The target is small ribosomal subunit protein uS8 from Phocaeicola vulgatus.

Target sequence: MTDPIADYLTRLRNAISAKHRVVEVPASNLKKEITKILFDKGYILNYKFVEDGPQGTIKVALKYDSVNKVNAIKKLIRVSTPGLRKYTGYKDMPRVINGLGIAIISTSKGVMTNKEAAELKIGGEVLCYVY

Starting minibinder sequence: DPFEEEMEEAKQRMMAIIEEQGVEDEDALVAQIRALVDEFLEENPGADKDAFLKYLFAHGNDDLSDVIFAYLAQ

Co-folded model of the target and the binder:
């Protein structure tokens, strides 16, 4: 069963393990929205959406601490998958590492963090955890 | 940021080089950008490389951002 989001997260994990500075993946609307959240929450240094073909490409500049060379991303956990979808209501929003991490939620109003979804009082599909 | 004026000056130099040379020879631009990043860090002890790169991304133009991505990809 194909899971492009799991593939994206795996490519990020592999690049982090290899200490790469840039990751390139095929674009999709959902991947773009996840990428924007990663940037807004300080997990990546920057990103660019490149229109270089039918789908385009996402370039991600990874963020490493200059002293210890530790990436800003500690874990990327795929939650909802095509084989087993995971949903949450706004009252049951997960707390990721006691609020130090985030859950990325696909909602009727777009892709957002668990905090944003709770503030809007909407639920959705839990795509991944990041911390 | 205590290095904001220095970062702005370096950014303007980088953008001027790109404007003057155009974007045809990316390898040459990357080499020049690498030299300017190294110069900035040498001239400004205590400055953080990633903070500088973040400044360039936030305050530079699209051409500079493209060259920074190419610089980082090496």

All structures and binding changes described here are computed predictions, not laboratory measurements.

Trial 1 mutates binder alanine 31 to glutamate and phenylalanine 52 to leucine. Bearing these substitutions, the binder is predicted to bind with roughly unchanged strength. Neither position, in helices 2 and 3 respectively, touches the target consistently before or after. The starting design remains the template, meaning the best design so far, on which each trial builds.

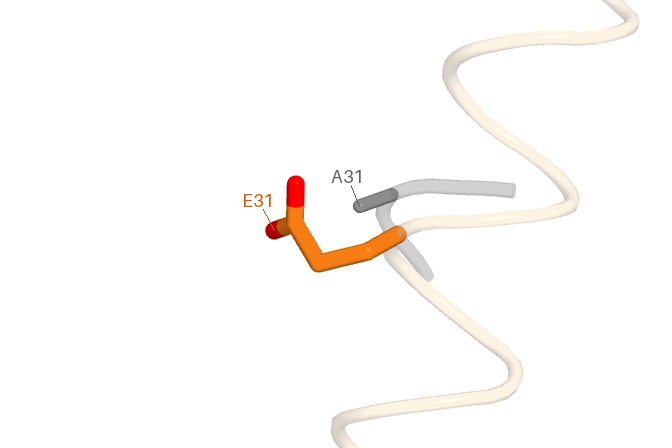
Alanine 31 to glutamate, with the old side chain gray and the new one orange; target residues, otherwise blue, are too distant to appear. Dashes in these pictures mark polar contacts in a single prediction; the discussion ignores those that don't recur across predictions.

Trial 2 changes phenylalanine 57 to threonine and leucine 72 to aspartate. The variant's predicted engagement with the target fades sharply. In the template, Phe57 in helix 3 rests against target Leu45 and Asn46, and Leu72 in helix 4 against target Arg21. The variant cannot be placed reliably, perhaps because small polar groups fail to replace this packing.

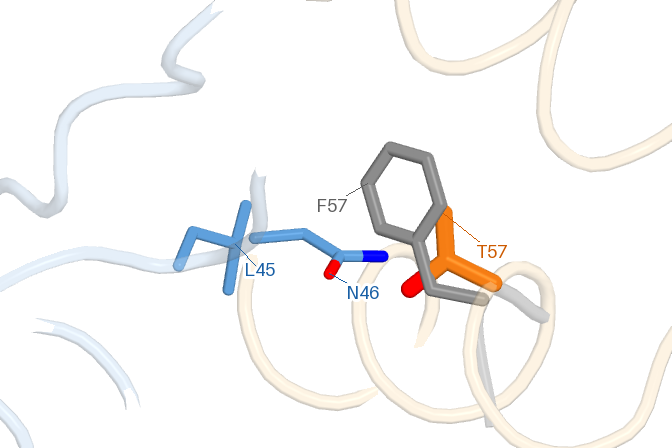
Phenylalanine 57 to threonine, overlaid on the template's pose beside target Leu45 and Asn46.

Trial 3 changes phenylalanine 57 to valine and aspartate 66 to tyrosine. With both in place, modelled binding is far weaker than for the template, and the binder's position is uncertain. Valine is hydrophobic but smaller than the ring it replaces, and tyrosine cannot reproduce the salt bridge from Asp66 in helix 4 to target Lys48. Either loss could be responsible.

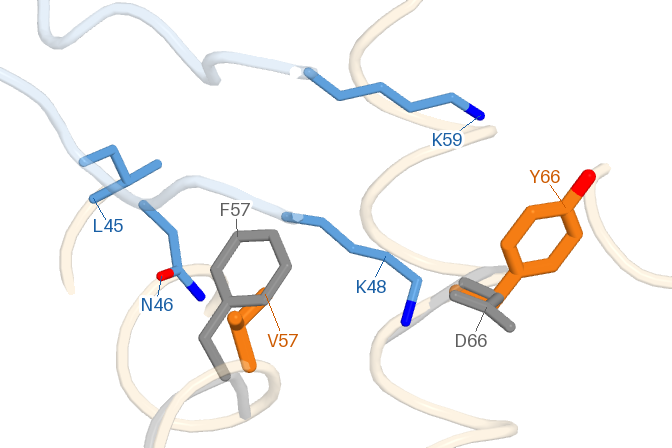
Phenylalanine 57 to valine and aspartate 66 to tyrosine, overlaid on the template's pose near target Leu45, Asn46, Lys48 and Lys59.

Trial 4 changes lysine 11 to arginine and aspartate 50 to asparagine. What the pair produces is much tighter predicted binding. Position 50, in helix 3, trades a salt bridge with target Arg21 for a hydrogen bond to the backbone of target Tyr64, a role that plausibly suits a neutral amide. The backbones of binder Tyr71 and Leu72 gain hydrogen bonds to Arg21, and binder Lys54 no longer lies close to the like charge of target Lys63. Position 11, in helix 1, has no lasting contact, although its contribution is not tested separately. The variant becomes the template.

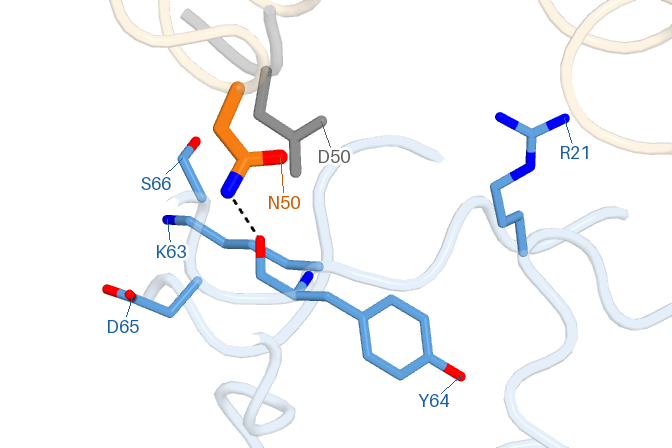
Aspartate 50 to asparagine, with target Arg21 and Lys63 through Ser66.

Trial 5 changes aspartate 27 to alanine and lysine 49 to glutamate. These mutations are expected to make the design a much tighter binder than the template. Binder Lys49 holds a positive charge near target Arg21, whereas Glu49 forms a salt bridge with it. Turning repulsion into attraction is the likely explanation, since position 27 in helix 2 stays off the interface. The backbone hydrogen bonds from binder Tyr71 and Leu72 disappear. Both mutations carry forward.

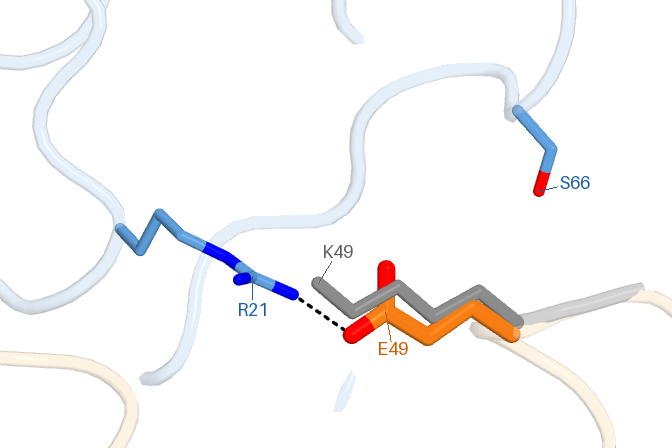
Lysine 49 to glutamate, with target Arg21 and Ser66.

Trial 6 changes leucine 53 to phenylalanine, aspartate 62 to lysine and phenylalanine 69 to aspartate. So substituted, the binder is predicted to bind far less strongly, with no dependable bound arrangement. Template Phe69 lies across target strand residues Val22, Asn46, Tyr47, Lys48, Lys59 and Ala61, where burying a carboxylate is probably costly. The other mutations may also matter, as Leu53 contacts target Leu45 and Asp62 grazes target Lys48.

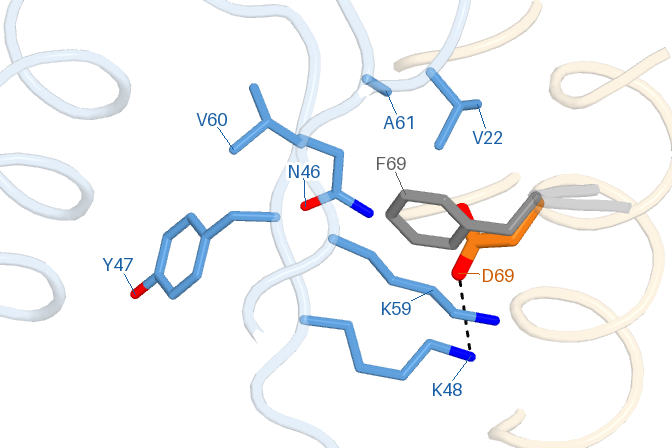
Phenylalanine 69 to aspartate, with target Val22, Asn46 through Lys48 and Lys59 through Ala61.

Trial 7 changes arginine 11 to tyrosine, asparagine 50 to aspartate and asparagine 61 to aspartate. This variant's computed engagement weakens. Asp50 keeps the bond to target Tyr64, touches Leu45 and regains the Arg21 salt bridge, but binder Lys54 again approaches target Lys63, and binder Ala73 leaves target Val22. Positions 11 and 61 form no persistent contacts. An added salt bridge evidently does not guarantee improvement.

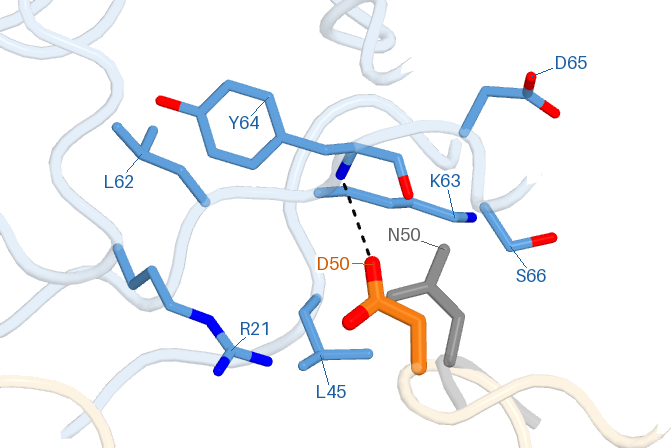
Asparagine 50 to aspartate, with target Arg21, Leu45 and Leu62 through Ser66.

Trial 8 changes aspartate 48 to histidine and glutamate 49 to aspartate. With these in place, predicted binding is much weaker than for the template. Binder loop residue Asp48 hydrogen-bonds to target Ser66; His48 bonds to that residue's backbone and leans on Asp65 and Ser66. Asp49 retains the bridge to target Arg21. Binder Phe57 gains contact with target Ala61, while Ala73 loses target Val22. These modest shifts do not explain so large a decline.

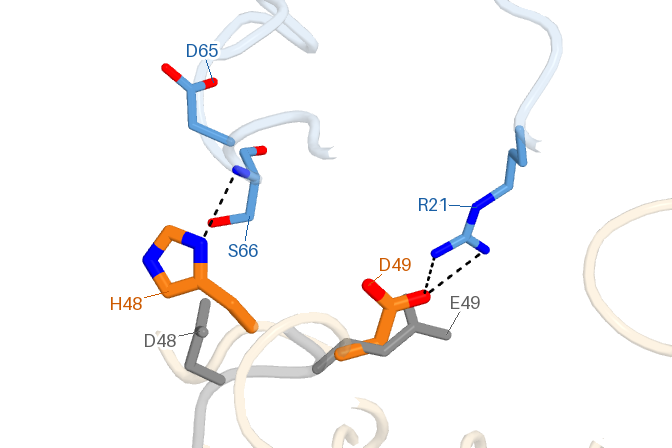
Aspartate 48 to histidine and glutamate 49 to aspartate, with target Arg21, Asp65 and Ser66.

Trial 9 changes leucine 53 to glutamate, phenylalanine 57 to methionine and phenylalanine 69 to isoleucine. The result is far weaker modelled binding and no well-defined complex. Glutamate puts a charge where the template meets hydrophobic target Leu45, and methionine and isoleucine may cover the target's strands less well than flat aromatic rings.

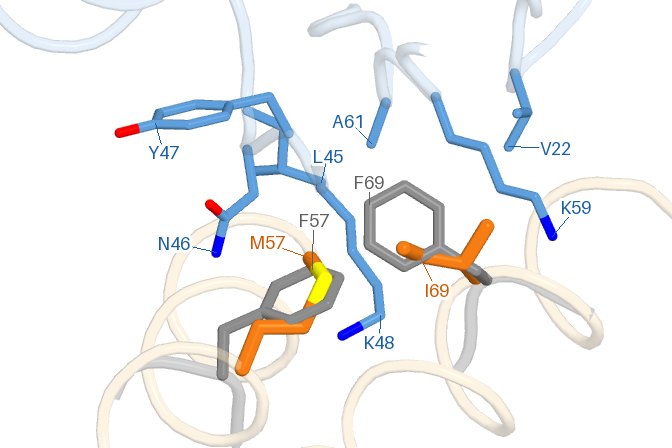
Phenylalanine 69 to isoleucine and phenylalanine 57 to methionine, with target Val22, Leu45 through Lys48, Lys59 and Ala61.

Trial 10 changes phenylalanine 57 to isoleucine and phenylalanine 69 to alanine. Together they are predicted to make a much looser binder than the template, one whose placement is unresolved. Both replacements are nonpolar, which suggests that the target surface around Leu45 and Val22 needs the size or shape of at least one ring, beyond hydrophobicity alone.

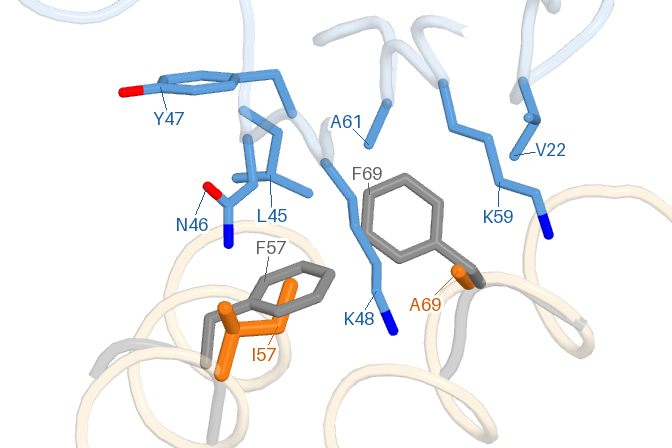
Phenylalanine 69 to alanine and phenylalanine 57 to isoleucine, overlaid on the template's pose near target Val22, Leu45 through Lys48, Lys59 and Ala61.

Trial 11 changes asparagine 50 to histidine, aspartate 66 to tyrosine and leucine 72 to tryptophan. Carrying these, the binder is expected to bind far less strongly. The original residues supply the bond to target Tyr64, the bridge to Lys48, and packing against Arg21 and Val22. Bulky rings may disrupt any of these, but the modelled complex is too uncertain to show which.

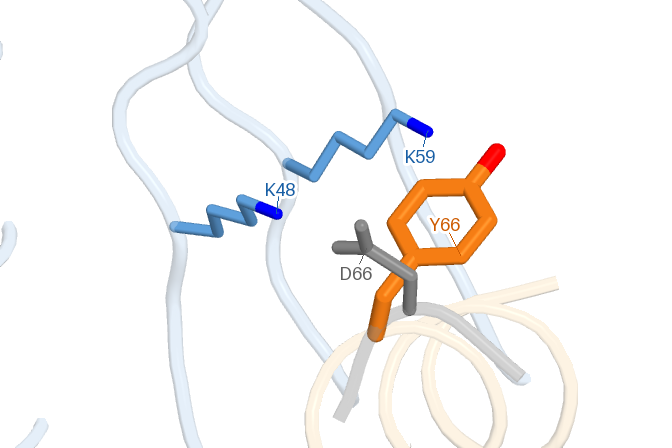
Aspartate 66 to tyrosine, overlaid on the template's pose beside target Lys48 and Lys59.

Trial 12 changes phenylalanine 57 to leucine, aspartate 66 to glycine and leucine 72 to phenylalanine. Predicted engagement falls steeply, and no trustworthy binding mode emerges. Glycine removes the charge paired with target Lys48 and may destabilize helix 4, while the other mutations reshape side chains that meet target Leu45 and Val22. Their effects cannot be separated.

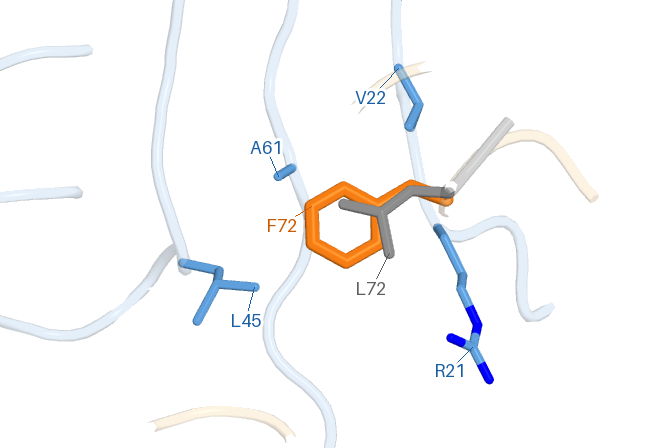
Leucine 72 to phenylalanine, with target Arg21, Val22, Leu45 and Ala61.

Trial 13 changes aspartate 1 to proline, glutamate 9 to aspartate and lysine 54 to glutamine. With all three in place, computed binding is stronger than for the template. Lys54 only brushes target Leu45, whereas Gln54 settles against it, as does binder Asn50. A neutral side chain may sit more easily near target Lys63. Positions 1 and 9 lack stable contacts, though indirect effects remain possible. This variant becomes the template.

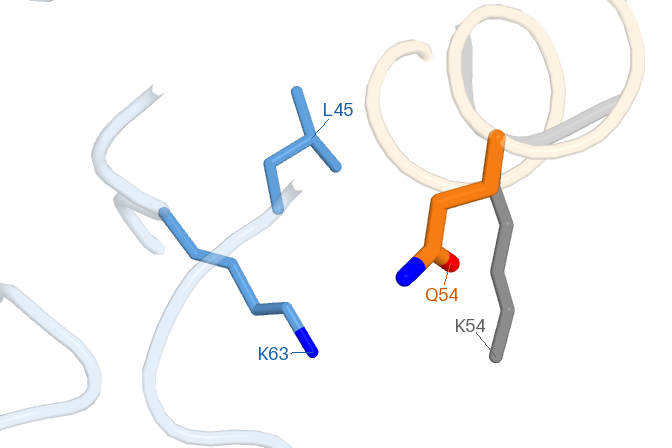
Lysine 54 to glutamine, with target Leu45 and Lys63.

Trial 14 changes asparagine 50 to leucine and phenylalanine 57 to histidine. What follows is much weaker predicted binding. Leu50 touches target Leu45 and Lys63 and bonds through its backbone to Ser66, but loses the Tyr64 hydrogen bond. His57 contacts and hydrogen-bonds to target Asn46 while giving up Leu45. Added packing by binder Asp66 and Phe69 apparently does not compensate.

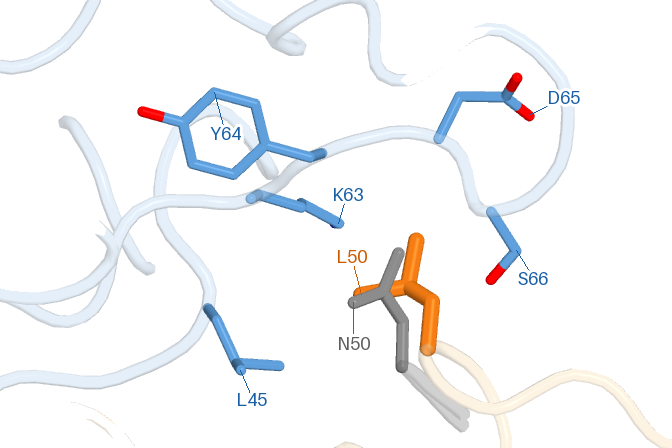
Asparagine 50 to leucine, with target Leu45 and Lys63 through Ser66.

Trial 15 changes glutamate 49 to aspartate and glutamine 54 to arginine. The pair is expected to make the design a looser binder than the template. The shorter Asp49 hydrogen-bonds to target Ser66 instead of pairing with Arg21. Arg54 brings positive charge near target Lys63, and both it and binder Asn50 lose packing against target Leu45. Poorer charge matching at either site could account for the decline.

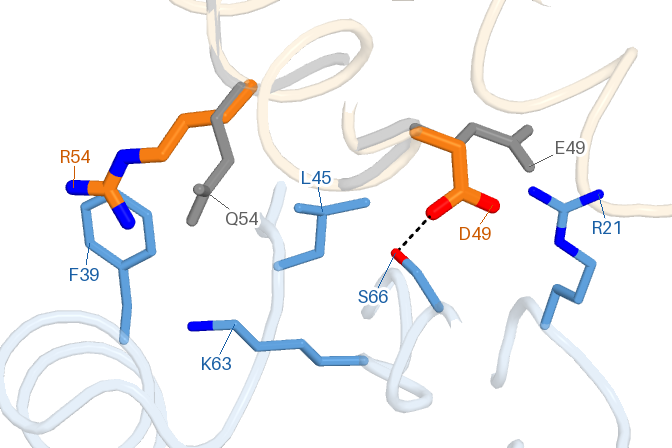
Glutamine 54 to arginine and glutamate 49 to aspartate, with target Arg21, Phe39, Leu45, Lys63 and Ser66.

Trial 16 changes phenylalanine 69 to tyrosine and tyrosine 71 to arginine. Bearing both, the binder is predicted to bind far less strongly. Tyr69 keeps most of the ring's contacts and adds hydrogen bonds to target Asn46 and the Tyr47 backbone, while binder Gln54 bonds to the backbone of target Leu45. However, Arg71 sets a like charge beside target Arg21, which Tyr71 only skims. That repulsion, or the cost of burying a hydroxyl, may outweigh the new bonds.

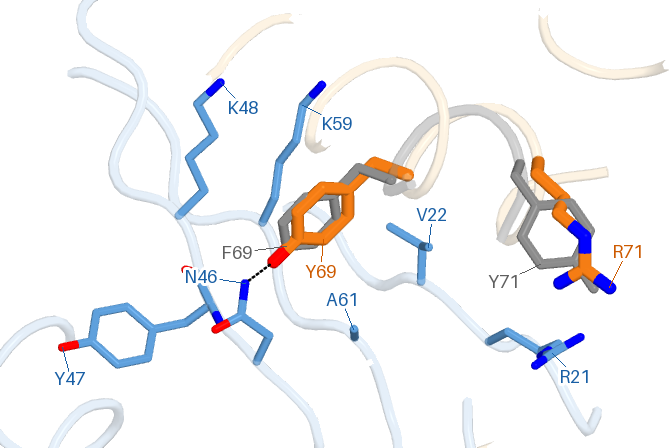
Phenylalanine 69 to tyrosine and tyrosine 71 to arginine, with target residues including Arg21, Val22, Asn46 and Tyr47.

Trial 17 changes glutamate 49 to lysine and asparagine 50 to aspartate, restoring the starting residues. The variant's modelled engagement drops greatly. Asp50 bridges to target Arg21 and keeps the Leu45 and Tyr64 contacts, but Lys49 again confronts Arg21 with a positive charge. An acid at position 50 thus appears unable to make up for reversing the charge at 49.

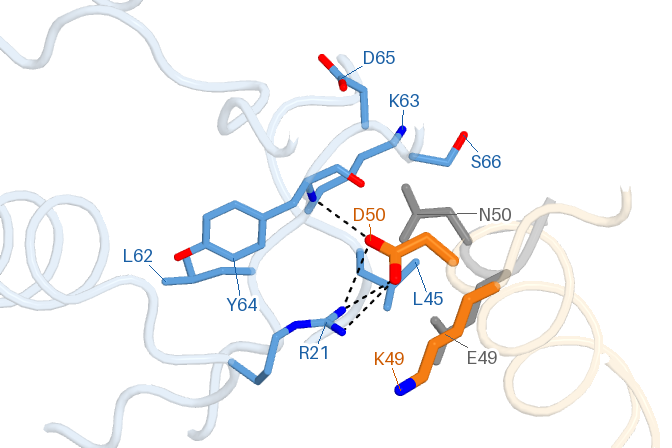
Asparagine 50 to aspartate and glutamate 49 to lysine, with target Arg21, Leu45 and Leu62 through Ser66.

Trial 18 changes aspartate 66 to lysine and phenylalanine 69 to tyrosine. These mutations are predicted to yield a much looser binder than the template. Lys66 loses the salt bridge to target Lys48 and finds no regular partner. Tyr69 again bonds to the backbone of target Tyr47 and loses contact with Val60. The missing bridge is a plausible cause, although tyrosine, never tested alone, may contribute.

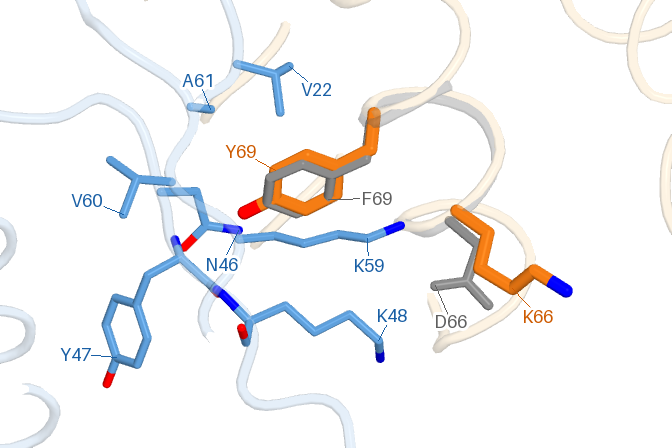
Phenylalanine 69 to tyrosine and aspartate 66 to lysine, with target Val22, Asn46 through Lys48 and Lys59 through Ala61.

The best design overall comes from trial 13 and includes the mutations of trials 4 and 5. Its interface is confidently modelled, and its predicted binding is far stronger than that of the starting design.

Final sequence: PPFEEEMEDARQRMMAIIEEQGVEDEAALVAQIRALVDEFLEENPGADENAFLQYLFAHGNDDLSDVIFAYLAQ

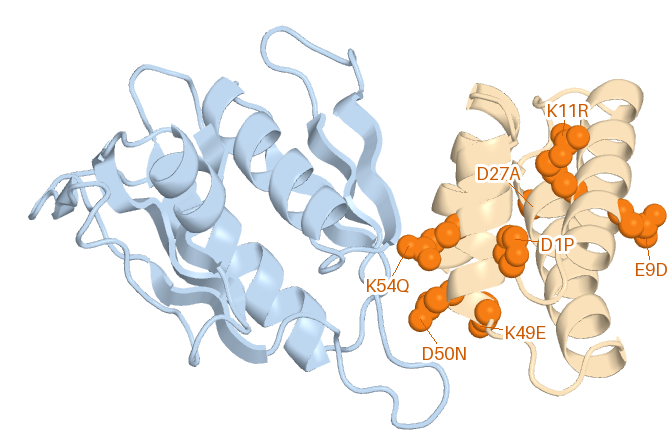
The whole final complex, with the target pale blue, the binder pale orange and side chains that differ from the start as orange spheres.

The predictions favor a nonpolar center laid against the target's strands: binder Phe69 over Val22, Tyr47, Lys48 and Lys59 through Ala61, binder Leu53 and Phe57 on Leu45, and binder Leu72 and Ala73 on Val22. Around it, they favor acids facing the target's basic residues, with Glu49 paired to Arg21 and Asp66 to Lys48. Neutral amides appear to suit binder positions 50 and 54, where both touch target Leu45 and Asn50 bonds to the Tyr64 backbone. Binder Asp48 is retained for its bond to target Ser66.

The predictions disfavor replacing either interface phenylalanine, removing the acid at position 66, returning aspartate to position 50, or placing positive charge near target Arg21 or Lys63. Extra hydrogen bonds do not reliably offset such changes. Because every trial combines mutations, each single-position preference remains an inference.